Mutational analysis of a minibinder designed against RDL6

The starting design was a 63-residue minibinder of three helices, modelled with its first two helices lying against the probable cysteine protease RDL6 of Arabidopsis thaliana. Every structure and binding outcome described here was computed, and none was measured.

Target sequence: LPESVDWRQEGAVSEIKDQGTCNSCWAFSTVAAVEGLNKIVTGELISLSEQELVDCNLVNNGCYGSGLMDTAFQFLINNNGLDSEKDYPYQGTQGSCNRKQSTSNKVITIDSYEDVPANDEISLQKAVAHQPVSVGVDKKSQEFMLYRSCIYNGPCGTNLDHALVIVGYGSENGQDYWIVRNSWGTTWGDAGYIKIARNFEDPKGLCGIAMLASYPIKNSASNA

Starting design: MSGERLTLMQLFVLFREVAKAHGTGLTEAESHRIAREFVEEYAPHIDHKEEFFEFLLEWLARQ

Computed backbone of the complex, before any changes:
């Protein structure tokens, strides 16, 4: 395994997005993982629609819950892809499912998805070495909510309620960390990102980051 | 409210933990798949921890 990875340096991560007042973190996590995979497989980074997931993937409860990225990946498969952000823009509220014919006609597909073995940060590192990975965390601590910089190693539970994307990992002065993309705009955290301590003593990982990780699979560049 | 409100992630993790503790003989992958199917079918109808545990106990009794 590489000692460090940063998918932003490979052009596999779009600009930081902002979910606003809608509890749609699951959609933003799903989209970022798919965007990254599509760049890796096809060479093209396309910003994809969270609004289509919010409006159409009803099992994940739209703006009212921290839904599952697995069920969102399955939705993309069943839906024969996902529209671009441009063709189905984010509104920040749940609307009616309305998959219109797009002007760009960029519909991005995936073939399947896989779950990372739970409570195993080495397995998680292996997955992140290949692509961005969707994860859940417990965001309830004030210290997490007020994070600004450095490697976060503060208080954190494991009662998952927020969805994020790991876009890399590394070490700094002997401290291992995950590079984690949030969806609360660029004014939160470190320009929208948080470094979370990696290889934590609890196998669940800090903030439960190793408890519920998954990633999409795309076997060929077709449909991109 | 008489019960604690659960997120879909909490429901999924709780199901997986109870299924493992119940000793169903399921592999980790099977438990994960079944938890996902449970959430997909029932999550819109489960608002509280007590509802979840009642439903889960019924599901376990059928195994």
């Amino acid at each position: 395994l590489p000692e460090s990875v940063d998918w932003r340096q490979e052009g596999a991560v779009s600009e930081i997005k902002d979910q606003g007042t809608c509890n749609s973190c699951w959609a933003f996590s799903t989209v970022a993982a798919v965007e990254g995979l599509n760049k890796i497989v096809t060479g093209e980074l396309i910003s994809l629609s969270e609004q289509e997931l919010v409006d159409c993937n009803l099992v994940n409860n739209g703006c009212y819950g921290s839904g599952l990225m697995d069920t969102a990946f399955q939705f993309l498969i069943n839906n024969n892809g996902l529209d671009s952000e441009k063709d189905y823009p984010y509104q920040g509220t749940q609307g009616s499912c309305n998959r219109k014919q797009s002007t760009s006609n960029k519909v991005i597909t995936i073939d399947s998805y896989e779950d990372v073995p739970a409570n195993d940060e080495i397995s998680l590192q292996k997955a992140v070495a290949h692509q961005p990975v969707s994860v859940g965390v417990d965001k309830k601590s004030q210290e997490f909510m007020l994070y600004r910089s450095c490697i976060y190693n503060g208080p954190c539970g494991t009662n998952l309620d927020h969805a994020l994307v790991i876009v890399g990992y590394g070490s700094e002065n002997g401290q291992d960390y995950w590079i984690v993309r949030n969806s609360w705009g660029t004014t939160w955290g470190d320009a929208g990102y948080i470094k979370i301590a990696r290889n934590f003593e609890d196998p669940k990982g800090l903030c439960g980051i190793a408890m519920l990780a998954s990633y999409p699979i795309k076997n060929s560049a077709s449909n991109a | 409210m008489s019960g604690e409100r659960l997120t879909l992630m909490q429901l999924f993790v709780l199901f997986r933990e109870v299924a493992k503790a119940h000793g169903t003989g399921l592999t980790e992958a099977e438990s994960h798949r079944i938890a996902r199917e449970f959430v997909e079918e029932y999550a819109p109808h489960i608002d509280h921890k007590e509802e979840f545990f009642e439903f889960l106990l019924e599901w376990l009794a059928r195994q």

On the binder's first helix, Met9 sat among the target's Met69, Gly136, Leu160, His162, Ala163 and Leu212, while Phe12 covered target Leu68 and Leu212. Binder Thr7, Gln10 and Arg16 added hydrogen bonds around this largely hydrophobic patch. From the second helix, His32 touched target Asp115, and Arg36 formed salt bridges with target Asp70 and Asp115.

The first candidate, H32N+H48Y, came out ahead in the prediction and became the current lead. Binder Asn32 rested on target Asp115 as the histidine had, and loop position 48 made no lasting contact in either form. Binder Met9 gained a contact with target Leu68, but neither mutated site offered a clear explanation.

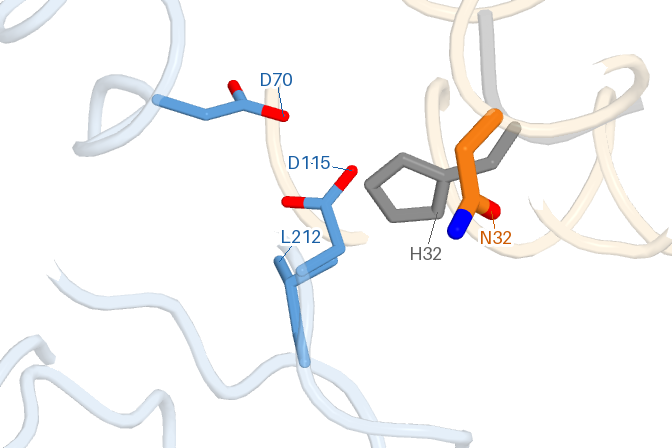
H32N is shown beside target Asp70, Asp115 and Leu212, with the old side chain in gray, the new one in orange and target residues in blue. Each close-up shows one of several predicted models, with close polar atoms joined by dashes; some don't hold up in repeat predictions, and the text doesn't count them.

K49P+R62K was probably inferior by the score and was dropped. Neither third-helix position engaged the target before or after, although binder Arg36 lost its hydrogen bond to target Tyr113. Proline may have altered the start of the helix, but its effect was not isolated.

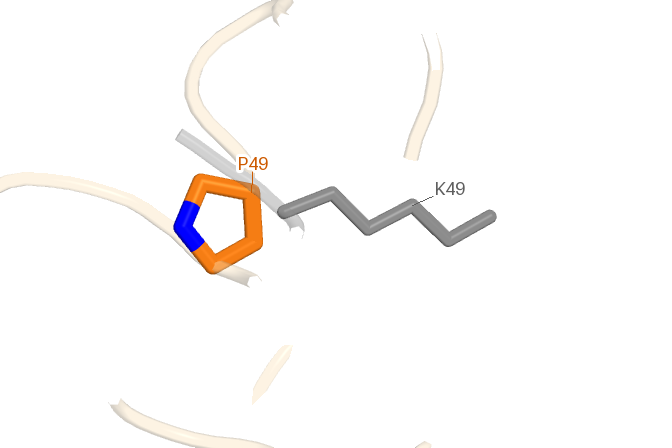
K49P is shown, with no target residue near enough to draw.

A19I+N32S+R62K was predicted to boost binding greatly and became the current lead. The binder shifted on the target, and Lys62 now lay against target Tyr113 and hydrogen bonded to its backbone. Binder Val13 reached target Leu212, and binder Tyr48 reached target Leu58. Ser32 gave up the contact with target Asp115, while Ile19 stayed outside the interface, where it may have changed how the binder's helices fitted together. The gain could not be assigned to one mutation.

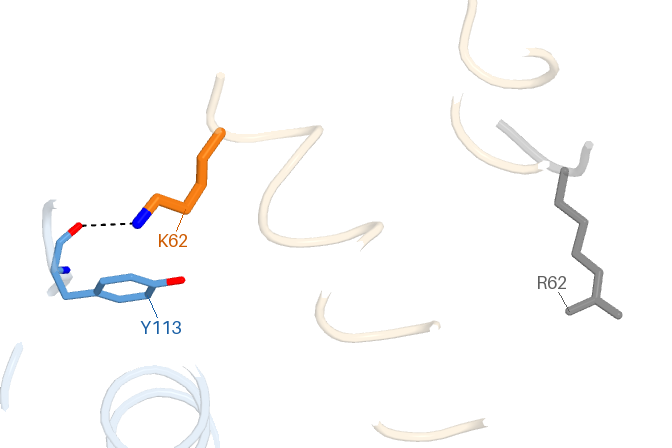
R62K is shown beside target Tyr113, with the old binder superimposed on the new pose.

The reversion S32N left predicted affinity essentially unchanged and was not kept. Neither residue held a contact with the target in this arrangement, suggesting that the preceding gain had not depended on the serine.

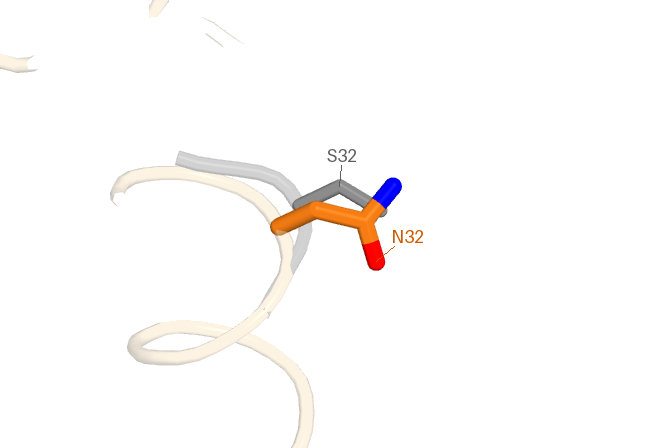
S32N is shown, with no target residue in drawing range.

With M9Q+V13M+E51L, predicted affinity decreased sharply, and the binder could no longer be placed reliably. In the current lead, Met9 nestled among target Leu68, Leu160, His162 and Leu212, Val13 touched target Leu212, and Glu51 touched target Val59. Burying a polar amide among leucines was a plausible cost, though the other mutations may also have contributed.

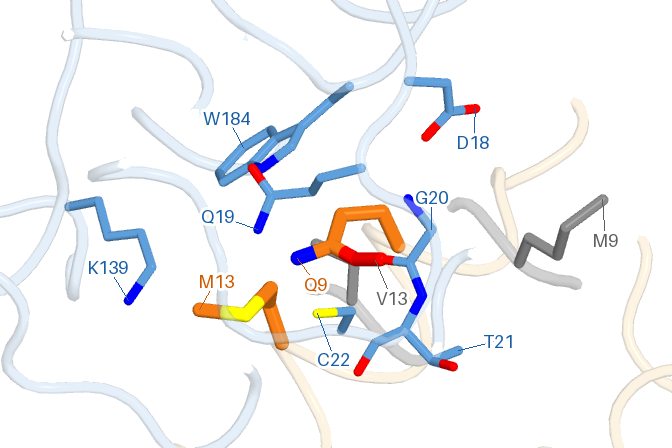
M9Q and V13M are shown with target residues including Gln19, Cys22 and Trp184, the old binder overlaid on the new pose.

F12L+E58S came out level with the current lead, which was retained. Binder Leu12 preserved the contacts with target Leu68 and Leu212 but not Asp70, so an aliphatic side chain appeared able to stand in for the ring. The short Ser58 only grazed target Gln74, against which the glutamate had rested.

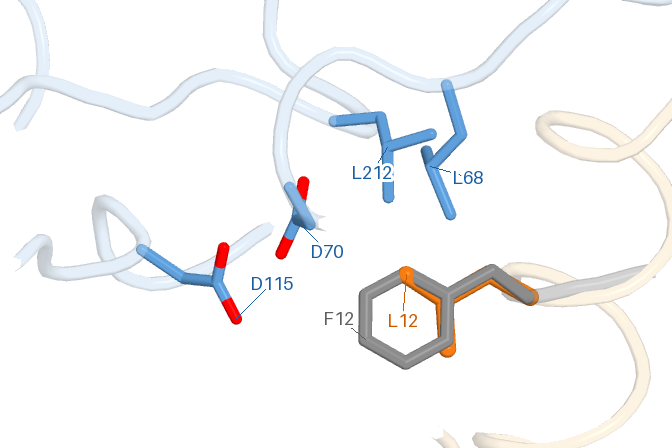
F12L is shown among target Leu68, Asp70, Asp115 and Leu212.

T7F+R16A was predicted to destabilize the complex severely, and no dependable binding arrangement emerged. Binder Thr7 had hydrogen bonded to the backbone of target Leu160, while Arg16 had paired with target Asp115 and bonded to the backbone of target Met211. Neither replacement side chain could supply such polar interactions, although the two losses could not be weighed separately.

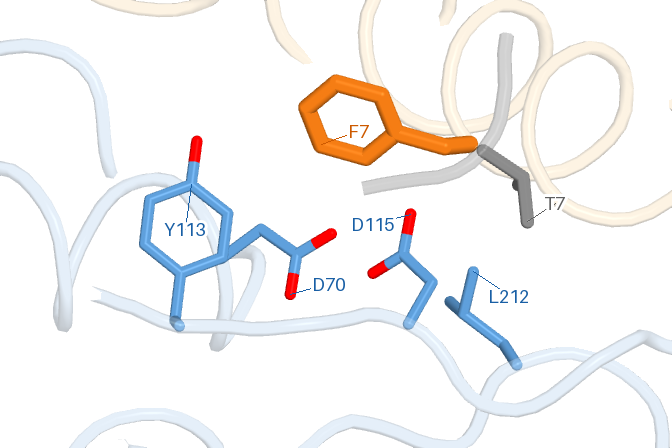
T7F is shown with target Asp70, Tyr113, Asp115 and Leu212, the old binder overlaid on the new pose.

R16D+E51W fell far behind in the prediction and likewise left the binder's placement uncertain. Aspartate put a negative charge where arginine had paired with target Asp115, which would be expected to cause repulsion. The bulky tryptophan may also have fitted poorly where binder Glu51 had met target Val59.

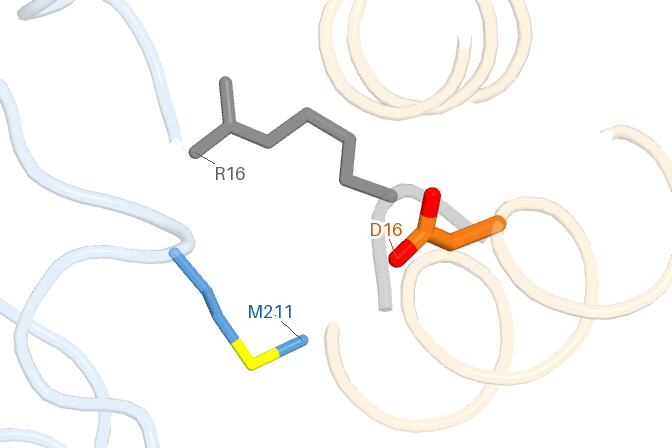
R16D is shown near target Met211, with the old binder superimposed on the new pose.

S32H+Y48H+K62R made no appreciable difference to predicted binding and was not adopted. Binder position 32 remained off the target, and His48 lay on target Leu58 and Val59 as tyrosine had. Arg62 still touched and hydrogen bonded to target Tyr113. Exchanging one ring for another, and one long cation for another, apparently preserved what these sites needed.

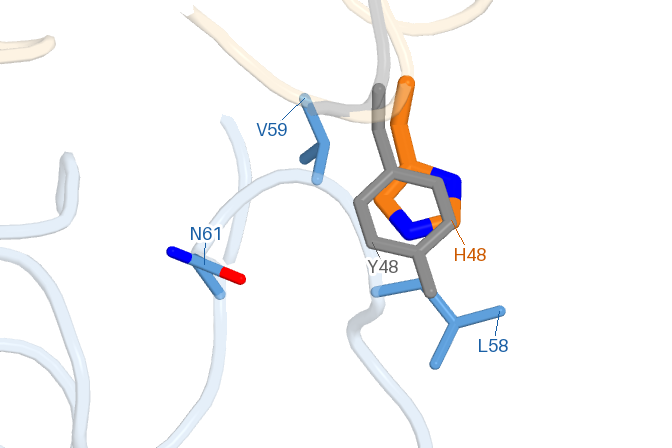
Y48H is shown beside target Leu58, Val59 and Asn61.

Predicted affinity increased with P44D, which was carried into the current lead. Neither proline nor aspartate at this second-helix position made a persistent target contact, so the benefit was presumably indirect. Nearby, binder Asp47 gained a hydrogen bond to target Asn61, suggesting that replacing the rigid proline let the following loop settle more favorably.

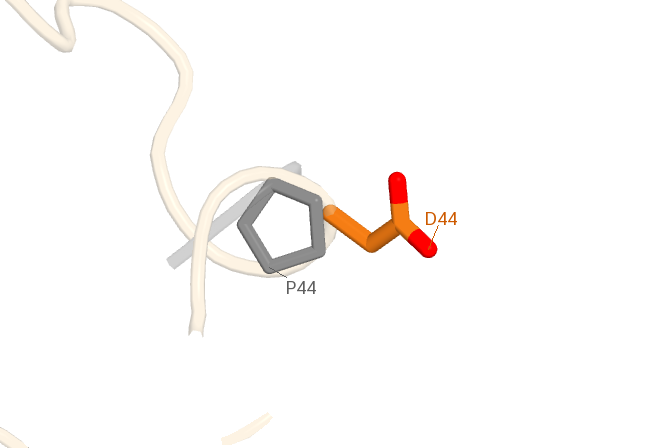
P44D is shown, with no target residue close enough to include.

K62F was predicted to diminish binding and was rejected. Binder Lys62 had lain along target Tyr113 and bonded to its backbone, whereas phenylalanine, whose side chain has no hydrogen bond donor, found no stable contact. Binder Phe55 also lost touch with target Gln74. This single mutation argued for a long, flexible donor at position 62.

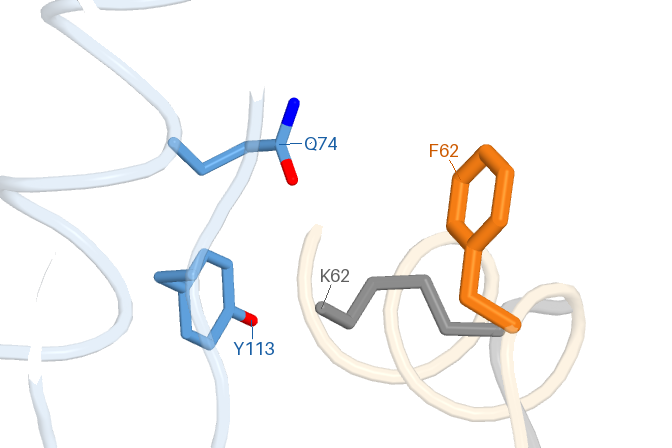
K62F is shown with target Gln74 and Tyr113.

Y48R was about equal by the score, leaving the current lead in place. Binder Arg48 maintained the contacts with target Leu58 and Val59 and hydrogen bonded to target Asn61. Its long aliphatic stem probably covered the nonpolar surface much as the ring had.

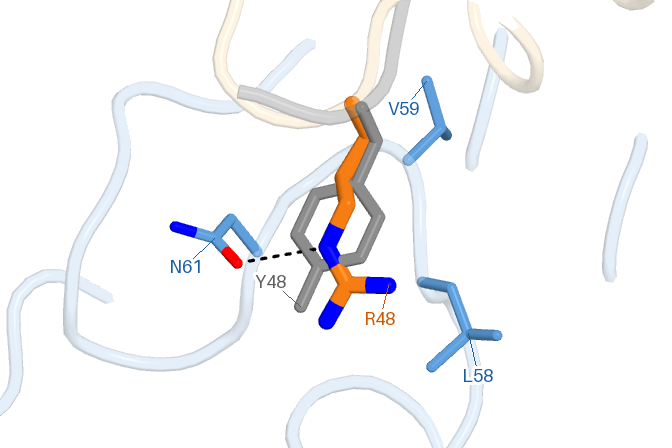
Y48R is shown against target Leu58, Val59 and Asn61.

For E30Q+Y48N, the prediction was a large decrease in affinity. Binder position 30 was out of contact in both forms, but Asn48 lost the tyrosine's hold on target Leu58, Val59 and Asn61, and the binder shifted. Asparagine was plausibly too short and polar for a patch that had accepted tyrosine, histidine and arginine, though an effect of E30Q could not be excluded.

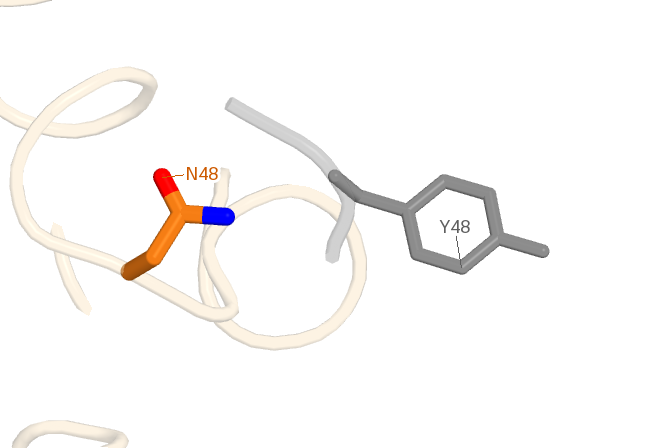
Y48N is shown with the old binder overlaid on the new pose and no target residue near enough to draw.

L8Q+M9L came out behind in the prediction. Binder Gln8 kept the main-chain hydrogen bond with target Ser66 and added bonds to the backbone of target Val59 and Ser66. Leu9 retained the methionine's partners and also reached target Met69. These contacts did not explain the decline, which might have reflected the cost of desolvating glutamine or a poorer fit of the branched leucine.

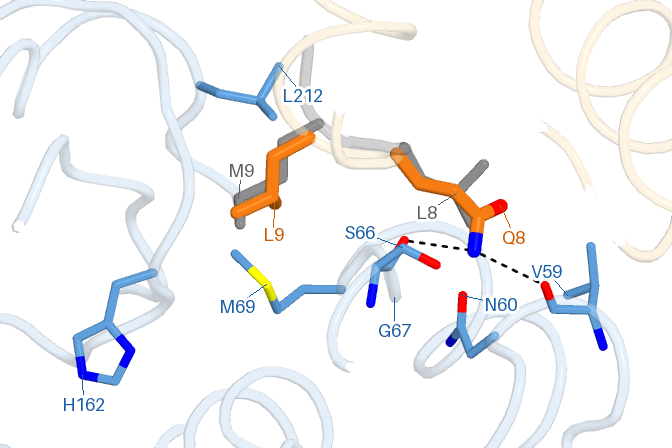
L8Q and M9L are shown with target residues including Val59, Ser66, Met69, His162 and Leu212.

E58Q had a negligible effect on predicted binding and was not retained. Binder Gln58 still leaned on target Gln74 but lacked the glutamate's hydrogen bond to target Asn78. Neither that bond nor the negative charge seemed essential, in keeping with the earlier tolerance of serine.

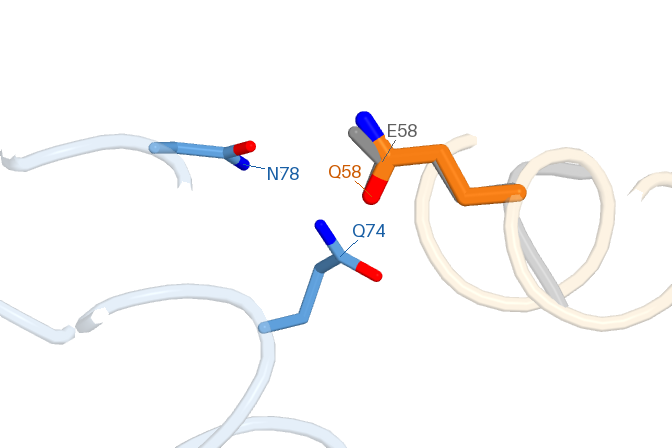
E58Q is shown beside target Gln74 and Asn78.

D44P+K62R was inferior by the score and was set aside. Binder Arg62 kept both contact and a hydrogen bond with target Tyr113, and position 44 stayed off the interface, but binder Thr7 lost its bond to the backbone of target Leu160. Because P44D alone had helped, the restored proline was the likelier cause.

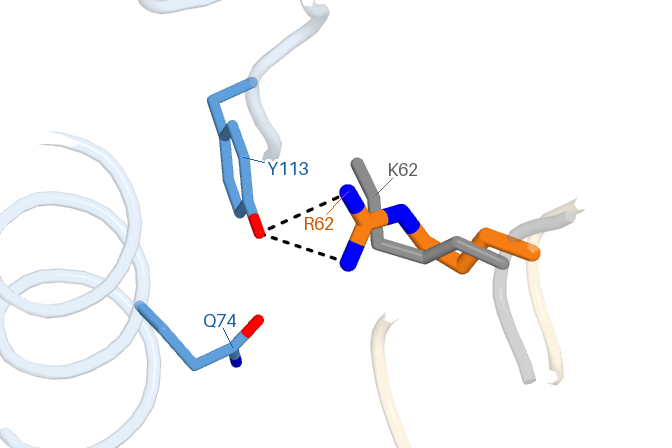
K62R is shown with target Gln74 and Tyr113.

Predicted affinity held steady with R16K, and the current lead stood. Binder Arg16 had been resting against target Asp115 and Leu212, whereas lysine formed a salt bridge with Asp115 and left the leucine. Alongside the candidates containing alanine or aspartate here, this suggested that positive charge mattered more than the particular cation.

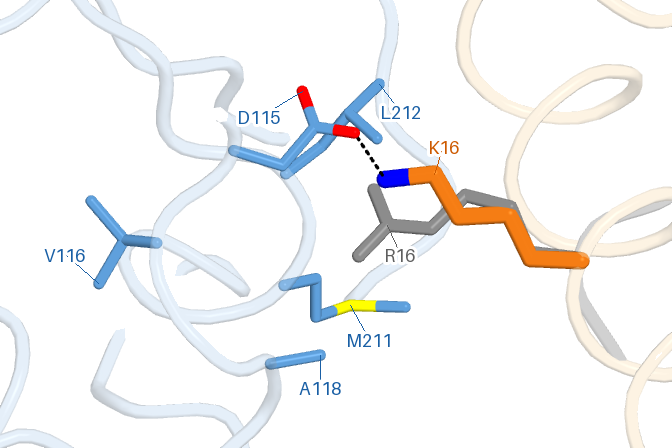
R16K is shown among target Asp115, Val116, Ala118, Met211 and Leu212.

The combination E58Q+K62F was predicted to destabilize the complex markedly. The binder adopted a different pose, in which these positions had left target Gln74, Asn78 and Tyr113. Phe62 instead met target Thr187, and Gln58 merely brushed target Arg148 and Thr187. Losing the hydrogen bonds at both positions may have released the end of the third helix, even though E58Q alone had been tolerated.

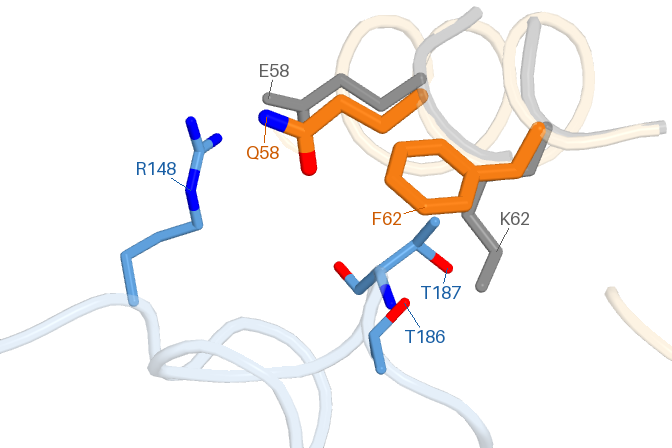
E58Q and K62F are shown with target Arg148, Thr186 and Thr187, the old binder superimposed on the new pose.

L14K+A43K+K62R was predicted to diminish binding greatly. The binder moved, Lys43 came to touch target Val59, and Arg62 lacked the contact with target Tyr113 that it had made in earlier K62R candidates. Binder position 14 engaged the target in neither form. Since arginine had been tolerated before, the new lysines were the more likely cause, perhaps through disturbed packing within the binder.

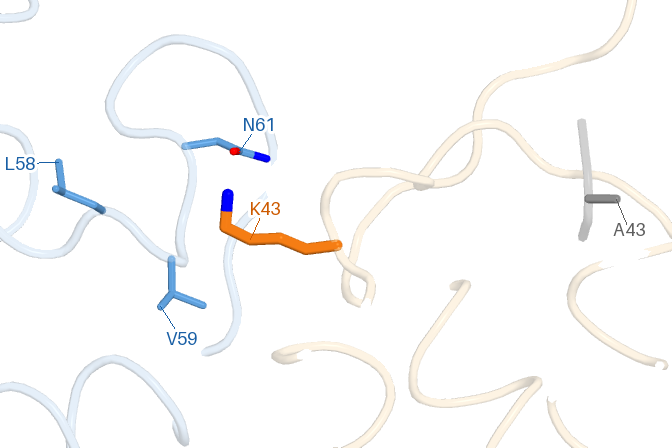
A43K is shown near target Leu58, Val59 and Asn61, with the old binder overlaid on the new pose.

The best design overall was therefore the one obtained with P44D, which differed from the start by A19I+H32S+P44D+H48Y+R62K. It came out far ahead of the starting design in the prediction, with a confidently modelled interface.

Final design: MSGERLTLMQLFVLFREVIKAHGTGLTEAESSRIAREFVEEYADHIDYKEEFFEFLLEWLAKQ

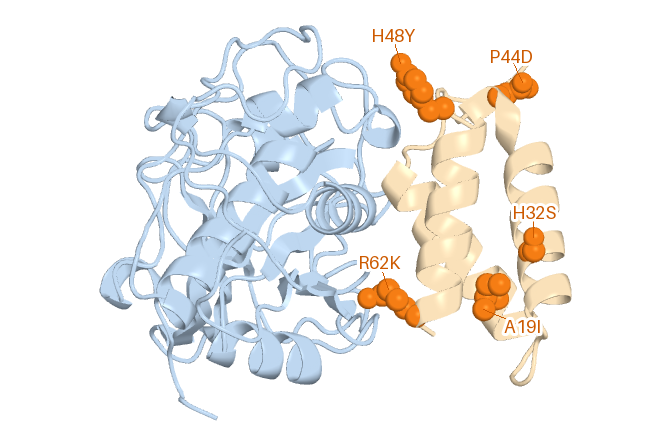
The whole final complex is shown with the target in pale blue, the binder in pale orange and the side chains that differ from the start as orange spheres.

Taken together, the predictions favored a binder that presented its first and third helices to RDL6. On the first helix, they favored nonpolar side chains over the target surface formed by Leu68, Leu160 and Leu212: methionine at position 9, phenylalanine or leucine at 12, and valine at 13. These were flanked by hydrogen bonds from binder Thr7 and the Leu8 main chain to the target backbone, and by arginine or lysine at position 16 beside target Asp115. Binder position 48 was best served by a ring or long side chain covering target Leu58 and Val59. On the third helix, Phe52 and Phe55 lay on target Val59 and Leu68, respectively, and Trp59 bonded to target Asp115, although these aromatic residues were never varied. Position 62 called for a long hydrogen bond donor reaching target Tyr113, while positions 32 and 58 were permissive.

The predictions disfavored proline at binder position 44 and phenylalanine at 62. With less certainty, because the mutations came in combinations, they also argued against a bulky aromatic at 7, glutamine at 8, glutamine or leucine at 9, loss of the positive charge at 16, a short polar residue at 48, and lysines at 14 and 43.